Substitutions in an antibody Fv against bacterial acylphosphatase

The target is a bacterial acylphosphatase, a small enzyme that hydrolyzes acyl phosphates. The site spans a helix and neighboring strands, where acidic side chains surround a hydrophobic patch.

Target sequence: MQHVHLLVKGRVQGVGFRFSAQQKAKEFNITGWVRNRNDGSVEIEAEGQDEDMTSFIEAIKQGPSPYAKITDVDIDEASTLEGYKAFDIK

Starting Fv: VH: EVQLVQSGAEVKKPGASVKVSCKASGYLFKFFSYHWVRQAPGQGLEWIGGIDIENGETVYRRKFQGRVTMTADTSTSTVYMELSSLRSEDTAVYYCARQRGSVGLLVWGQGTLVTVSS VL: DVQVTQSPSSLSASVGDRVTITCRSSQSLIDILGTNKLSWYLHKPGKAPQLLIYEGTNRFSGVPDRFSGSGSGTDFTLTISSLQPEDFATYYCMQYVSTPLTFGQGTKVEIK

Co-folded model of the target and the binder:
């Protein structure tokens, strides 16, 4: 079980990204949340099993929305779990 | 917490090769780039090169091109740097570091002293 | 290649002093997304370098408030507002806008 923080940069707001990320989280059994940041990036908190997390991150990096253009994804691994129960859009 | 643990100190003669390992904790190894930086006695930090694990691309500083090889083993979450044709000027502490995207070199190994002496 | 130059090479200071270190780049460090790709590190003998500031001005999580970064483009400054005993170290700036990654020469901060 892993807890990661993702900061997604590029043209990632206003393109259906948060909804698509939520759908991918459901597909890979990931809990957490996604939100837009004021600097134009998208911030994701994610918790899930090791292989599920790998699949989720791959999907995010590929661009879960057809109009998103991702230029960078910052991945930060947390040492402790928050215990998220669902994957929310904030 | 992510840690990078490097192999132990090495003593080498001129003309030999050295291979330093750097083992990453955690399982997200494939999503990161790893860099090697050295510090010779009395000198500043010097970037040697880096490897992107996901696509396997390597980039080396020009002065090391032809003498350095960086590789990775995803099954053990380990990156390697091999430096050949060693000279006394290669005596240094060698660090591995993991790049975090827009942050730069966030996580560093403890360093590996390589001593090249005749 | 992008060169970065630090000033001064060394300085002596007392606990409580305000310390200023500059880093000047041969080229703009602003990337295509409009962010500065310059970071500052603290390095003590026998330890790995430690990140202090990224993207020119952002203090990394857990770094004390007394550390601040300023500047943009080609001119950057690290400031320690009130030097503490644990701050005696060598400080480096590094550009990461392009490869090869390049460090400044270092600034050694010594106790007076």
């Amino acid at each position: 079980m892993q807890h990661v923080h993702l900061l997604v940069k590029g043209r990632v707001q206003g393109v259906g990204f948060r909804f698509s990320a939520q759908q991918k989280a459901k597909e890979f059994n990931i809990t957490g949340w996604v939100r837009n940041r004021n600097d134009g990036s998208v911030e994701i908190e994610a918790e899930g099993q090791d292989e599920d997390m790998t699949s989720f991150i791959e999907a995010i990096k590929q661009g879960p929305s057809p109009y998103a253009k991702i230029t960078d994804v910052d991945i930060d691994e947390a040492s402790t779990l928050e215990g998220y129960k669902a994957f929310d859009i904030k | 917490e992510v840690q990078l643990v490097q192999s132990g100190a090495e003593v080498k003669k001129p003309g030999a090769s050295v291979k330093v390992s750097c083992k990453a904790s955690g399982y997200l190894f494939k999503f990161f780039s790893y860099h090697w930086v050295r510090q010779a006695p009395g000198q500043g930090l010097e970037w040697i090169g880096g490897i992107d694990i996901e696509n396997g691309e390597t980039v080396y500083r020009r002065k090391f091109q032809g003498r350095v090889t960086m590789t990775a083993d995803t099954s053990t979450s380990t990156v390697y740097m091999e430096l050949s044709s060693l000279r006394s000027e290669d005596t240094a502490v060698y660090y591995c570091a993991r790049q975090r995207g827009s942050v730069g070199l966030l996580v560093w190994g403890q360093g590996t002293l390589v001593t090249v002496s005749s | 290649d992008v060169q970065v130059t630090q000033s001064p090479s060394s300085l002596s200071a007392s606990v409580g002093d305000r310390v200023t270190i500059t880093c000047r780049s041969s080229q703009s460090l602003i990337d295509i997304l409009g962010t500065n790709k310059l970071s500052w590190y603290l390095h003590k003998p026998g330890k790995a370098p430690q990140l202090l500031i990224y993207e020119g001005t952002n203090r990394f999580s857990g770094v004390p408030d007394r550390f601040s970064g300023s500047g943009s483009g080609t001119d950057f400054t690290l400031t320690i507002s009130s030097l503490q005993p644990e701050d005696f170290a060598t400080y480096y700036c590094m550009q990461y806008v392009s490869t090869p990654l390049t460090f400044g020469q270092g600034t050694k901060v010594e106790i007076k």

All structures and binding effects here are computed, not measured. Numbering is sequential along each chain. Antibody residues are marked heavy or light, and all others belong to the target. Each step is compared with the current lead, initially the starting Fv.

Step 1 changes heavy Tyr27 to Ser in CDR-H1 and heavy Arg98 to Glu in CDR-H3. The tyrosine rests against target Gln2 and Asp50, while the arginine forms a salt bridge with Glu77. The result is a large predicted loss, with no reliable pose. Repulsion from Glu77 is plausible, but the two effects cannot be separated.

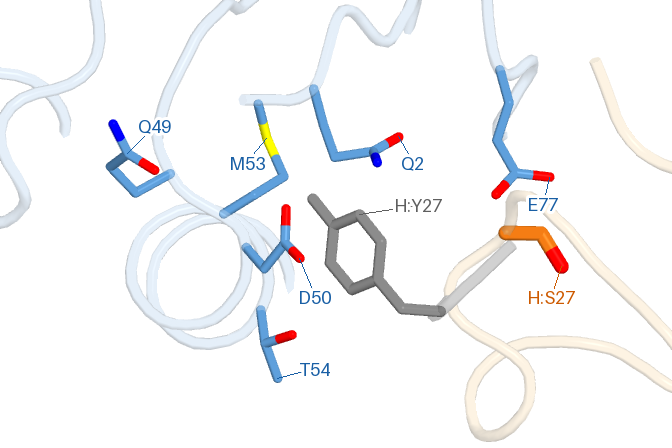
Heavy Tyr27 to Ser is overlaid on the earlier pose, with the old side chain gray, the new one orange and target residues, including Gln2 and Asp50, blue. Each close-up shows one of several predicted models, with close polar atoms joined by dashes; the text follows the consensus of the predictions, so the two can differ.

Step 2 changes heavy Gly101 to Ser in CDR-H3, where the glycine backbone hydrogen-bonds to target Asp74. Predicted binding is improved, and the substitution is kept. The serine hydrogen-bonds to Asp72 and Asp74, while heavy Arg100 and Ser102 gain contacts with Asp74. A small hydroxyl donor seems to suit this acidic strand.

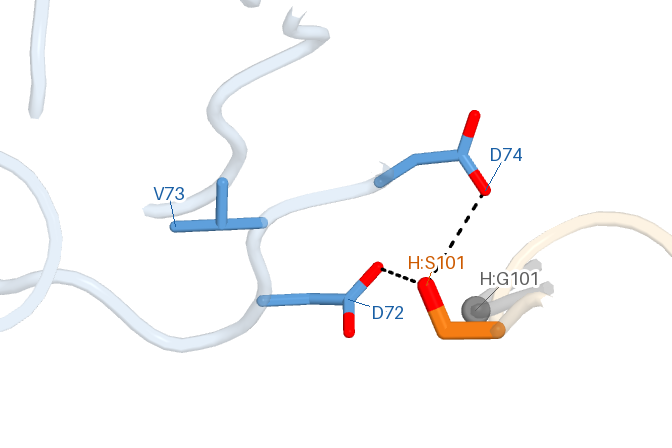
Heavy Gly101 to Ser is shown with target Asp72 and Asp74.

Step 3 changes light Leu33 to Asn in CDR-L1, replacing a side chain that lies against target Lys9. The calculation favors it, so it joins the current lead. Asparagine keeps that contact and adds a hydrogen bond to Thr71, suggesting that an amide better matches this polar edge.

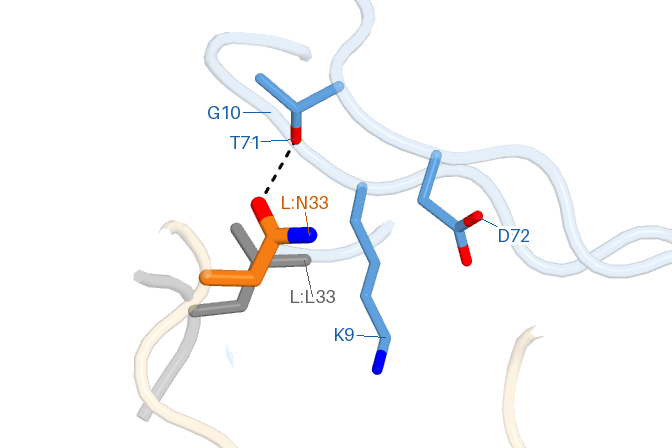
Light Leu33 to Asn is shown with target Lys9 and Thr71.

Step 4 changes heavy Arg98 to Tyr, replacing the salt-bridge partner of target Glu77. It underperforms badly in silico. Tyrosine finds no lasting contact, and extra packing by heavy Leu28 and Arg100 does not compensate. The charge pair appears important.

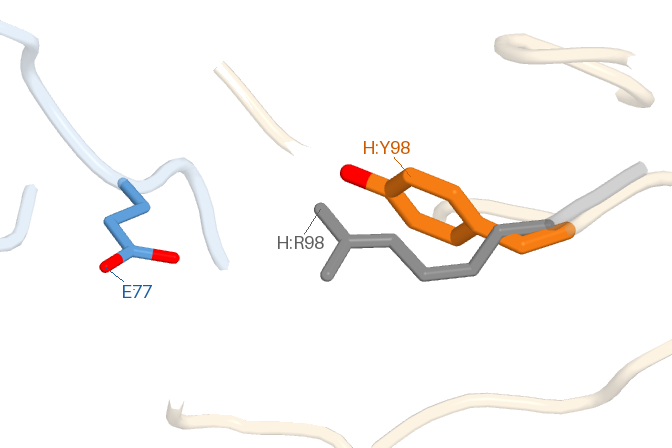
Heavy Arg98 to Tyr is shown with target Glu77.

Step 5 combines heavy Phe32 to His in CDR-H1 with heavy Glu54 to Arg in CDR-H2. The phenylalanine touches target Ile75, and the glutamate pairs with Lys61. Together they are expected to hurt. Histidine still reaches Ile75, but arginine puts positive charge beside Lys61. Nearby contacts shift too, with heavy Leu28 losing Ile57 and heavy Phe31 losing Lys61. Repulsion, a more polar ring or both could be responsible.

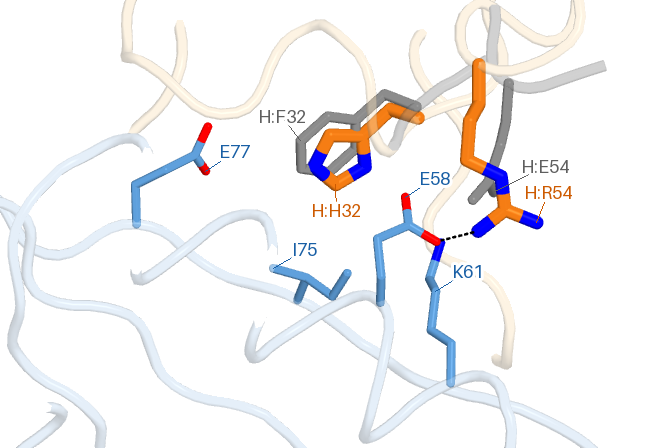
Heavy Phe32 to His and Glu54 to Arg appear with target Lys61 and Ile75.

Step 6 changes heavy Phe31 to Asp in CDR-H1 and light Glu55 to Gln in CDR-L2. The ring lies across target Thr54, Ile57, Glu58 and Lys61 on the helix and Ile75 on the strand, while the glutamate pairs with Lys9. The calculation strongly disfavors the variant and cannot place it confidently. Putting charge on a hydrophobic patch and removing a salt bridge may both contribute.

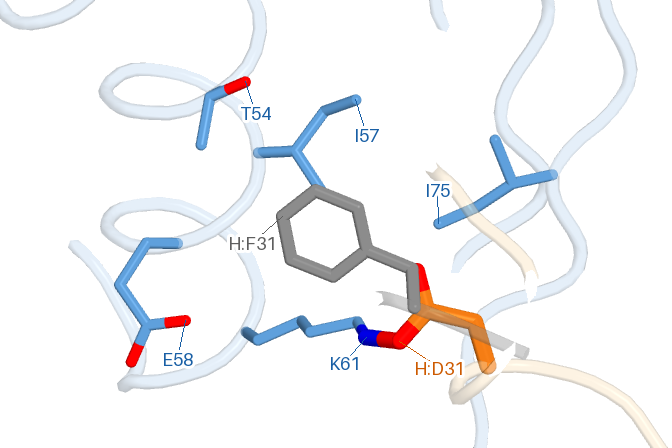
Heavy Phe31 to Asp is shown with target Ile57, Glu58 and Ile75.

Step 7 changes heavy Leu28 to Tyr and heavy Phe31 to Gln, both in CDR-H1. The leucine contacts target Gln2, Ile57 and Glu77, and the phenylalanine spans helix and strand. Predicted binding is greatly reduced, and no dependable pose emerges. Tyrosine might crowd the site, while glutamine would offer less hydrophobic surface.

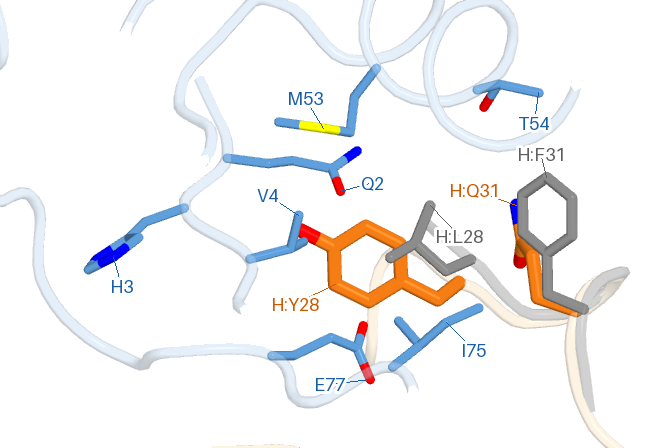
Heavy Leu28 to Tyr and Phe31 to Gln are overlaid on the earlier pose near target Gln2, Thr54, Ile75 and Glu77.

Step 8 changes heavy Ser102 to His in CDR-H3. The serine hydrogen-bonds to target Asp74 through both backbone and side chain. This gives a predicted loss. Histidine retains the backbone bond and the packing, so the missing hydroxyl bond is the likely cost.

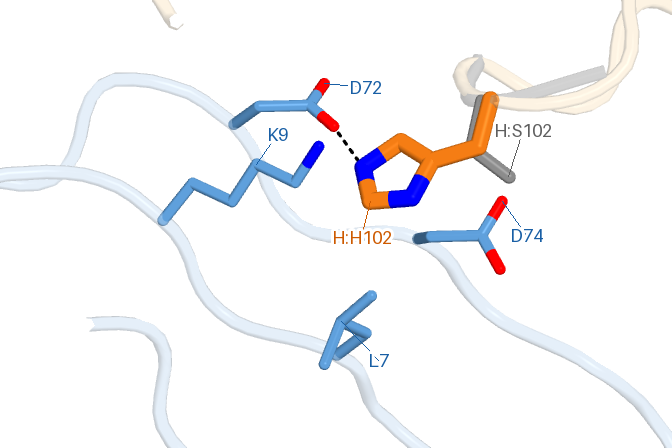
Heavy Ser102 to His is shown with target Asp72 and Asp74.

Step 9 changes light Thr35 to Ser, at a CDR-L1 position that only grazes target Lys9. Predicted binding is essentially unchanged, and the current lead keeps threonine. Serine makes equally marginal contact, so the methyl group probably contributes little.

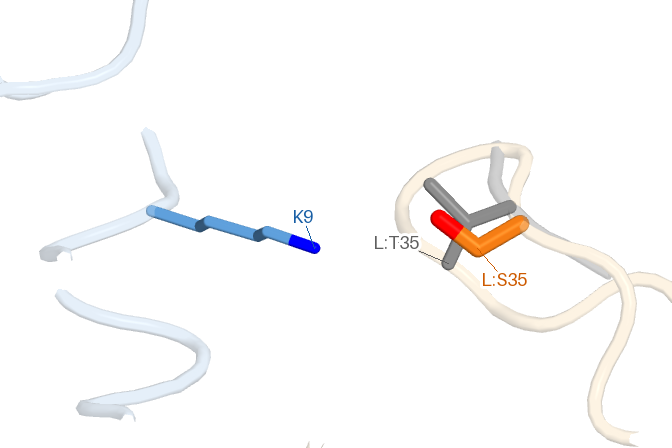
Light Thr35 to Ser is shown with target Lys9.

Step 10 combines heavy Arg100 to Lys with heavy Ser102 to Lys. The CDR-H3 arginine lies against target Asp74 and Asp76 and forms salt bridges with both, while the serine bonds to Asp74. The pair underperforms in silico. Heavy Lys100 keeps the Asp76 bridge and bonds to the Ile75 backbone but loses Asp74, and heavy Lys102 lacks the serine's side-chain bond. Hydrogen-bond geometry seems to matter more here than added positive charge.

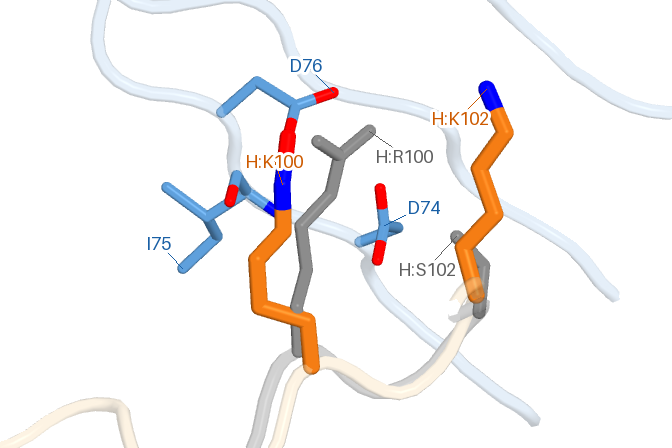
Heavy Arg100 to Lys and Ser102 to Lys appear with target Asp74, Ile75 and Asp76.

Step 11 changes heavy Phe32 to Ile, replacing the ring against target Ile75. A large predicted loss follows. The new side chain makes no consistent contact, and heavy Leu28 slips off Ile57, although some contacts form elsewhere. Hydrophobicity alone seems insufficient without a ring's shape and reach.

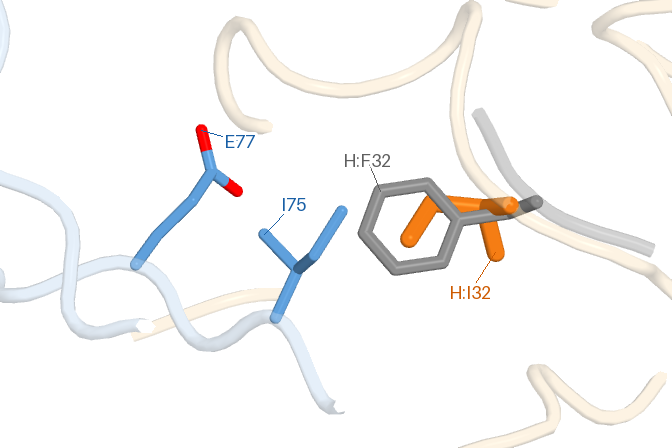
Heavy Phe32 to Ile is shown with target Ile75 and Glu77.

Step 12 changes heavy Arg100 to Gly, at the position bridging target Asp74 and Asp76. This is expected to hurt severely. With no trustworthy pose to inspect, the likeliest explanation is loss of the salt bridges and packing, perhaps with added loop flexibility.

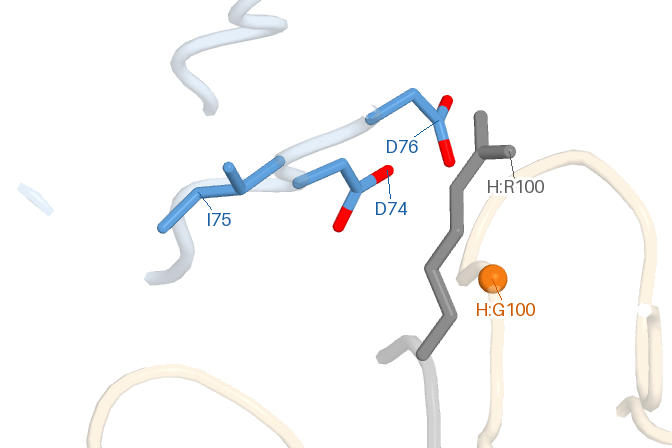
Heavy Arg100 to Gly is shown with target Asp74 and Asp76.

Step 13 changes heavy Phe32 to Tyr, again at the contact with target Ile75. The calculation rates them about equally, so phenylalanine stays. Tyrosine preserves the packing and hydrogen-bonds to the Ile75 backbone. That bond may only repay the cost of stripping water from the hydroxyl.

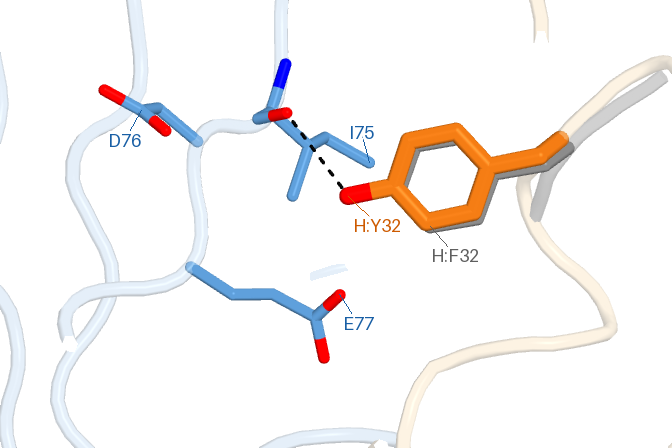
Heavy Phe32 to Tyr is shown with target Ile75, Asp76 and Glu77.

Step 14 changes heavy Phe31 to Leu and heavy Ser102 to Tyr. The phenylalanine covers the patch around target Ile57 and Ile75, and the serine bonds to Asp74. The variant is heavily disfavored by the calculation, and its placement is uncertain. Leucine may underfill the patch, or tyrosine may be too bulky beside the strand.

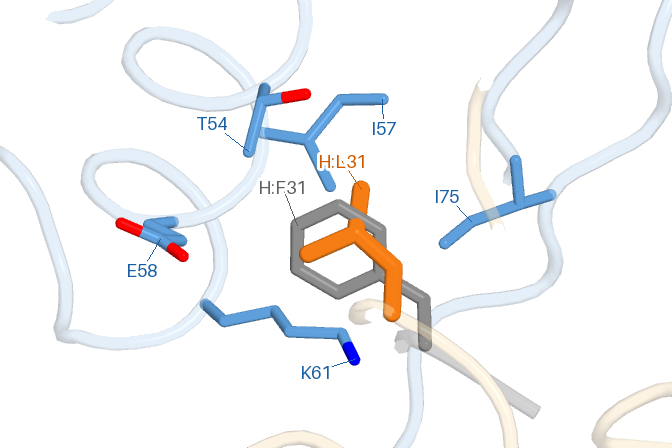
Heavy Phe31 to Leu is shown with target Ile57, Lys61 and Ile75.

Step 15 changes heavy Tyr27 to Ala and heavy Glu54 to Tyr. The original tyrosine touches target Gln2 and Asp50, and the glutamate pairs with Lys61. The result is a predicted gain, and both are kept. Alanine retains only the Asp50 contact, while heavy Tyr54 lies against Glu58 and Lys61 and hydrogen-bonds to Glu58 and Gln62. Broader helix contact may outweigh the lost salt bridge, though neither substitution is tested alone.

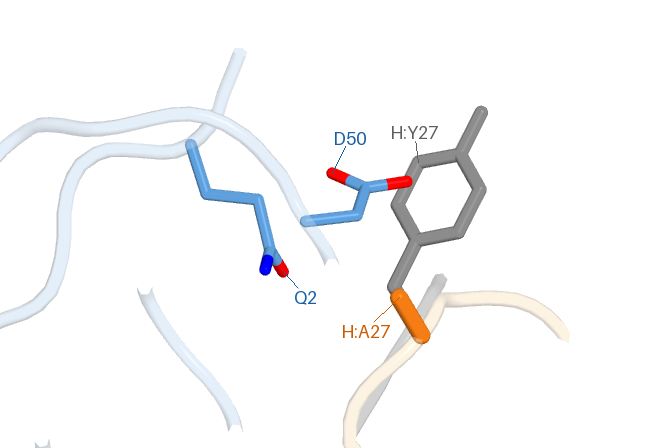
Heavy Tyr27 to Ala is shown with target Gln2 and Asp50.

The best design in the series carries heavy Tyr27 to Ala, heavy Glu54 to Tyr, heavy Gly101 to Ser and light Leu33 to Asn. It far outperforms the start in silico, with a confidently predicted interface.

Its sequence: VH: EVQLVQSGAEVKKPGASVKVSCKASGALFKFFSYHWVRQAPGQGLEWIGGIDIYNGETVYRRKFQGRVTMTADTSTSTVYMELSSLRSEDTAVYYCARQRSSVGLLVWGQGTLVTVSS VL: DVQVTQSPSSLSASVGDRVTITCRSSQSLIDINGTNKLSWYLHKPGKAPQLLIYEGTNRFSGVPDRFSGSGSGTDFTLTISSLQPEDFATYYCMQYVSTPLTFGQGTKVEIK

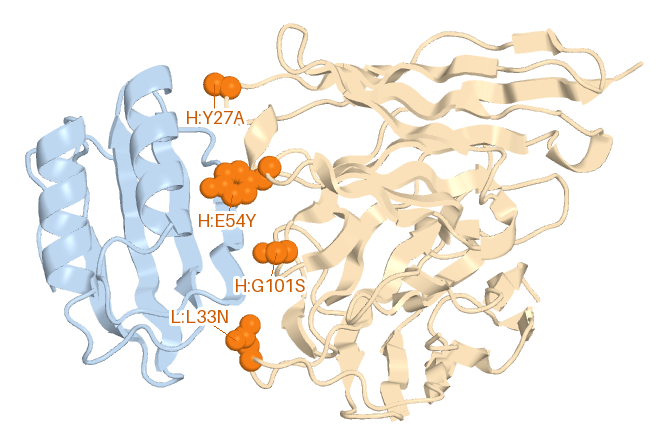
The final complex shows the target in pale blue and the Fv in pale orange, with substituted side chains as orange spheres.

Against this target, the predictions favor a CDR-H3 that complements the acidic strand. That means arginines at heavy 98 and 100 for Glu77, Asp74 and Asp76, and serines at heavy 101 and 102 for Asp72 and Asp74. Over Ile57 and Ile75, they favor phenylalanine or tyrosine at heavy 32, alongside heavy Leu28 and Phe31, whose support comes only from paired substitutions. At the edges, they prefer asparagine at light 33, and tyrosine at heavy 54 together with alanine at heavy 27.

The calculations argue against removing either arginine, enlarging heavy 102 or putting a branched aliphatic residue at heavy 32. Less certainly, they also discourage polar residues at heavy 31 and like charges facing target Glu77 or Lys61.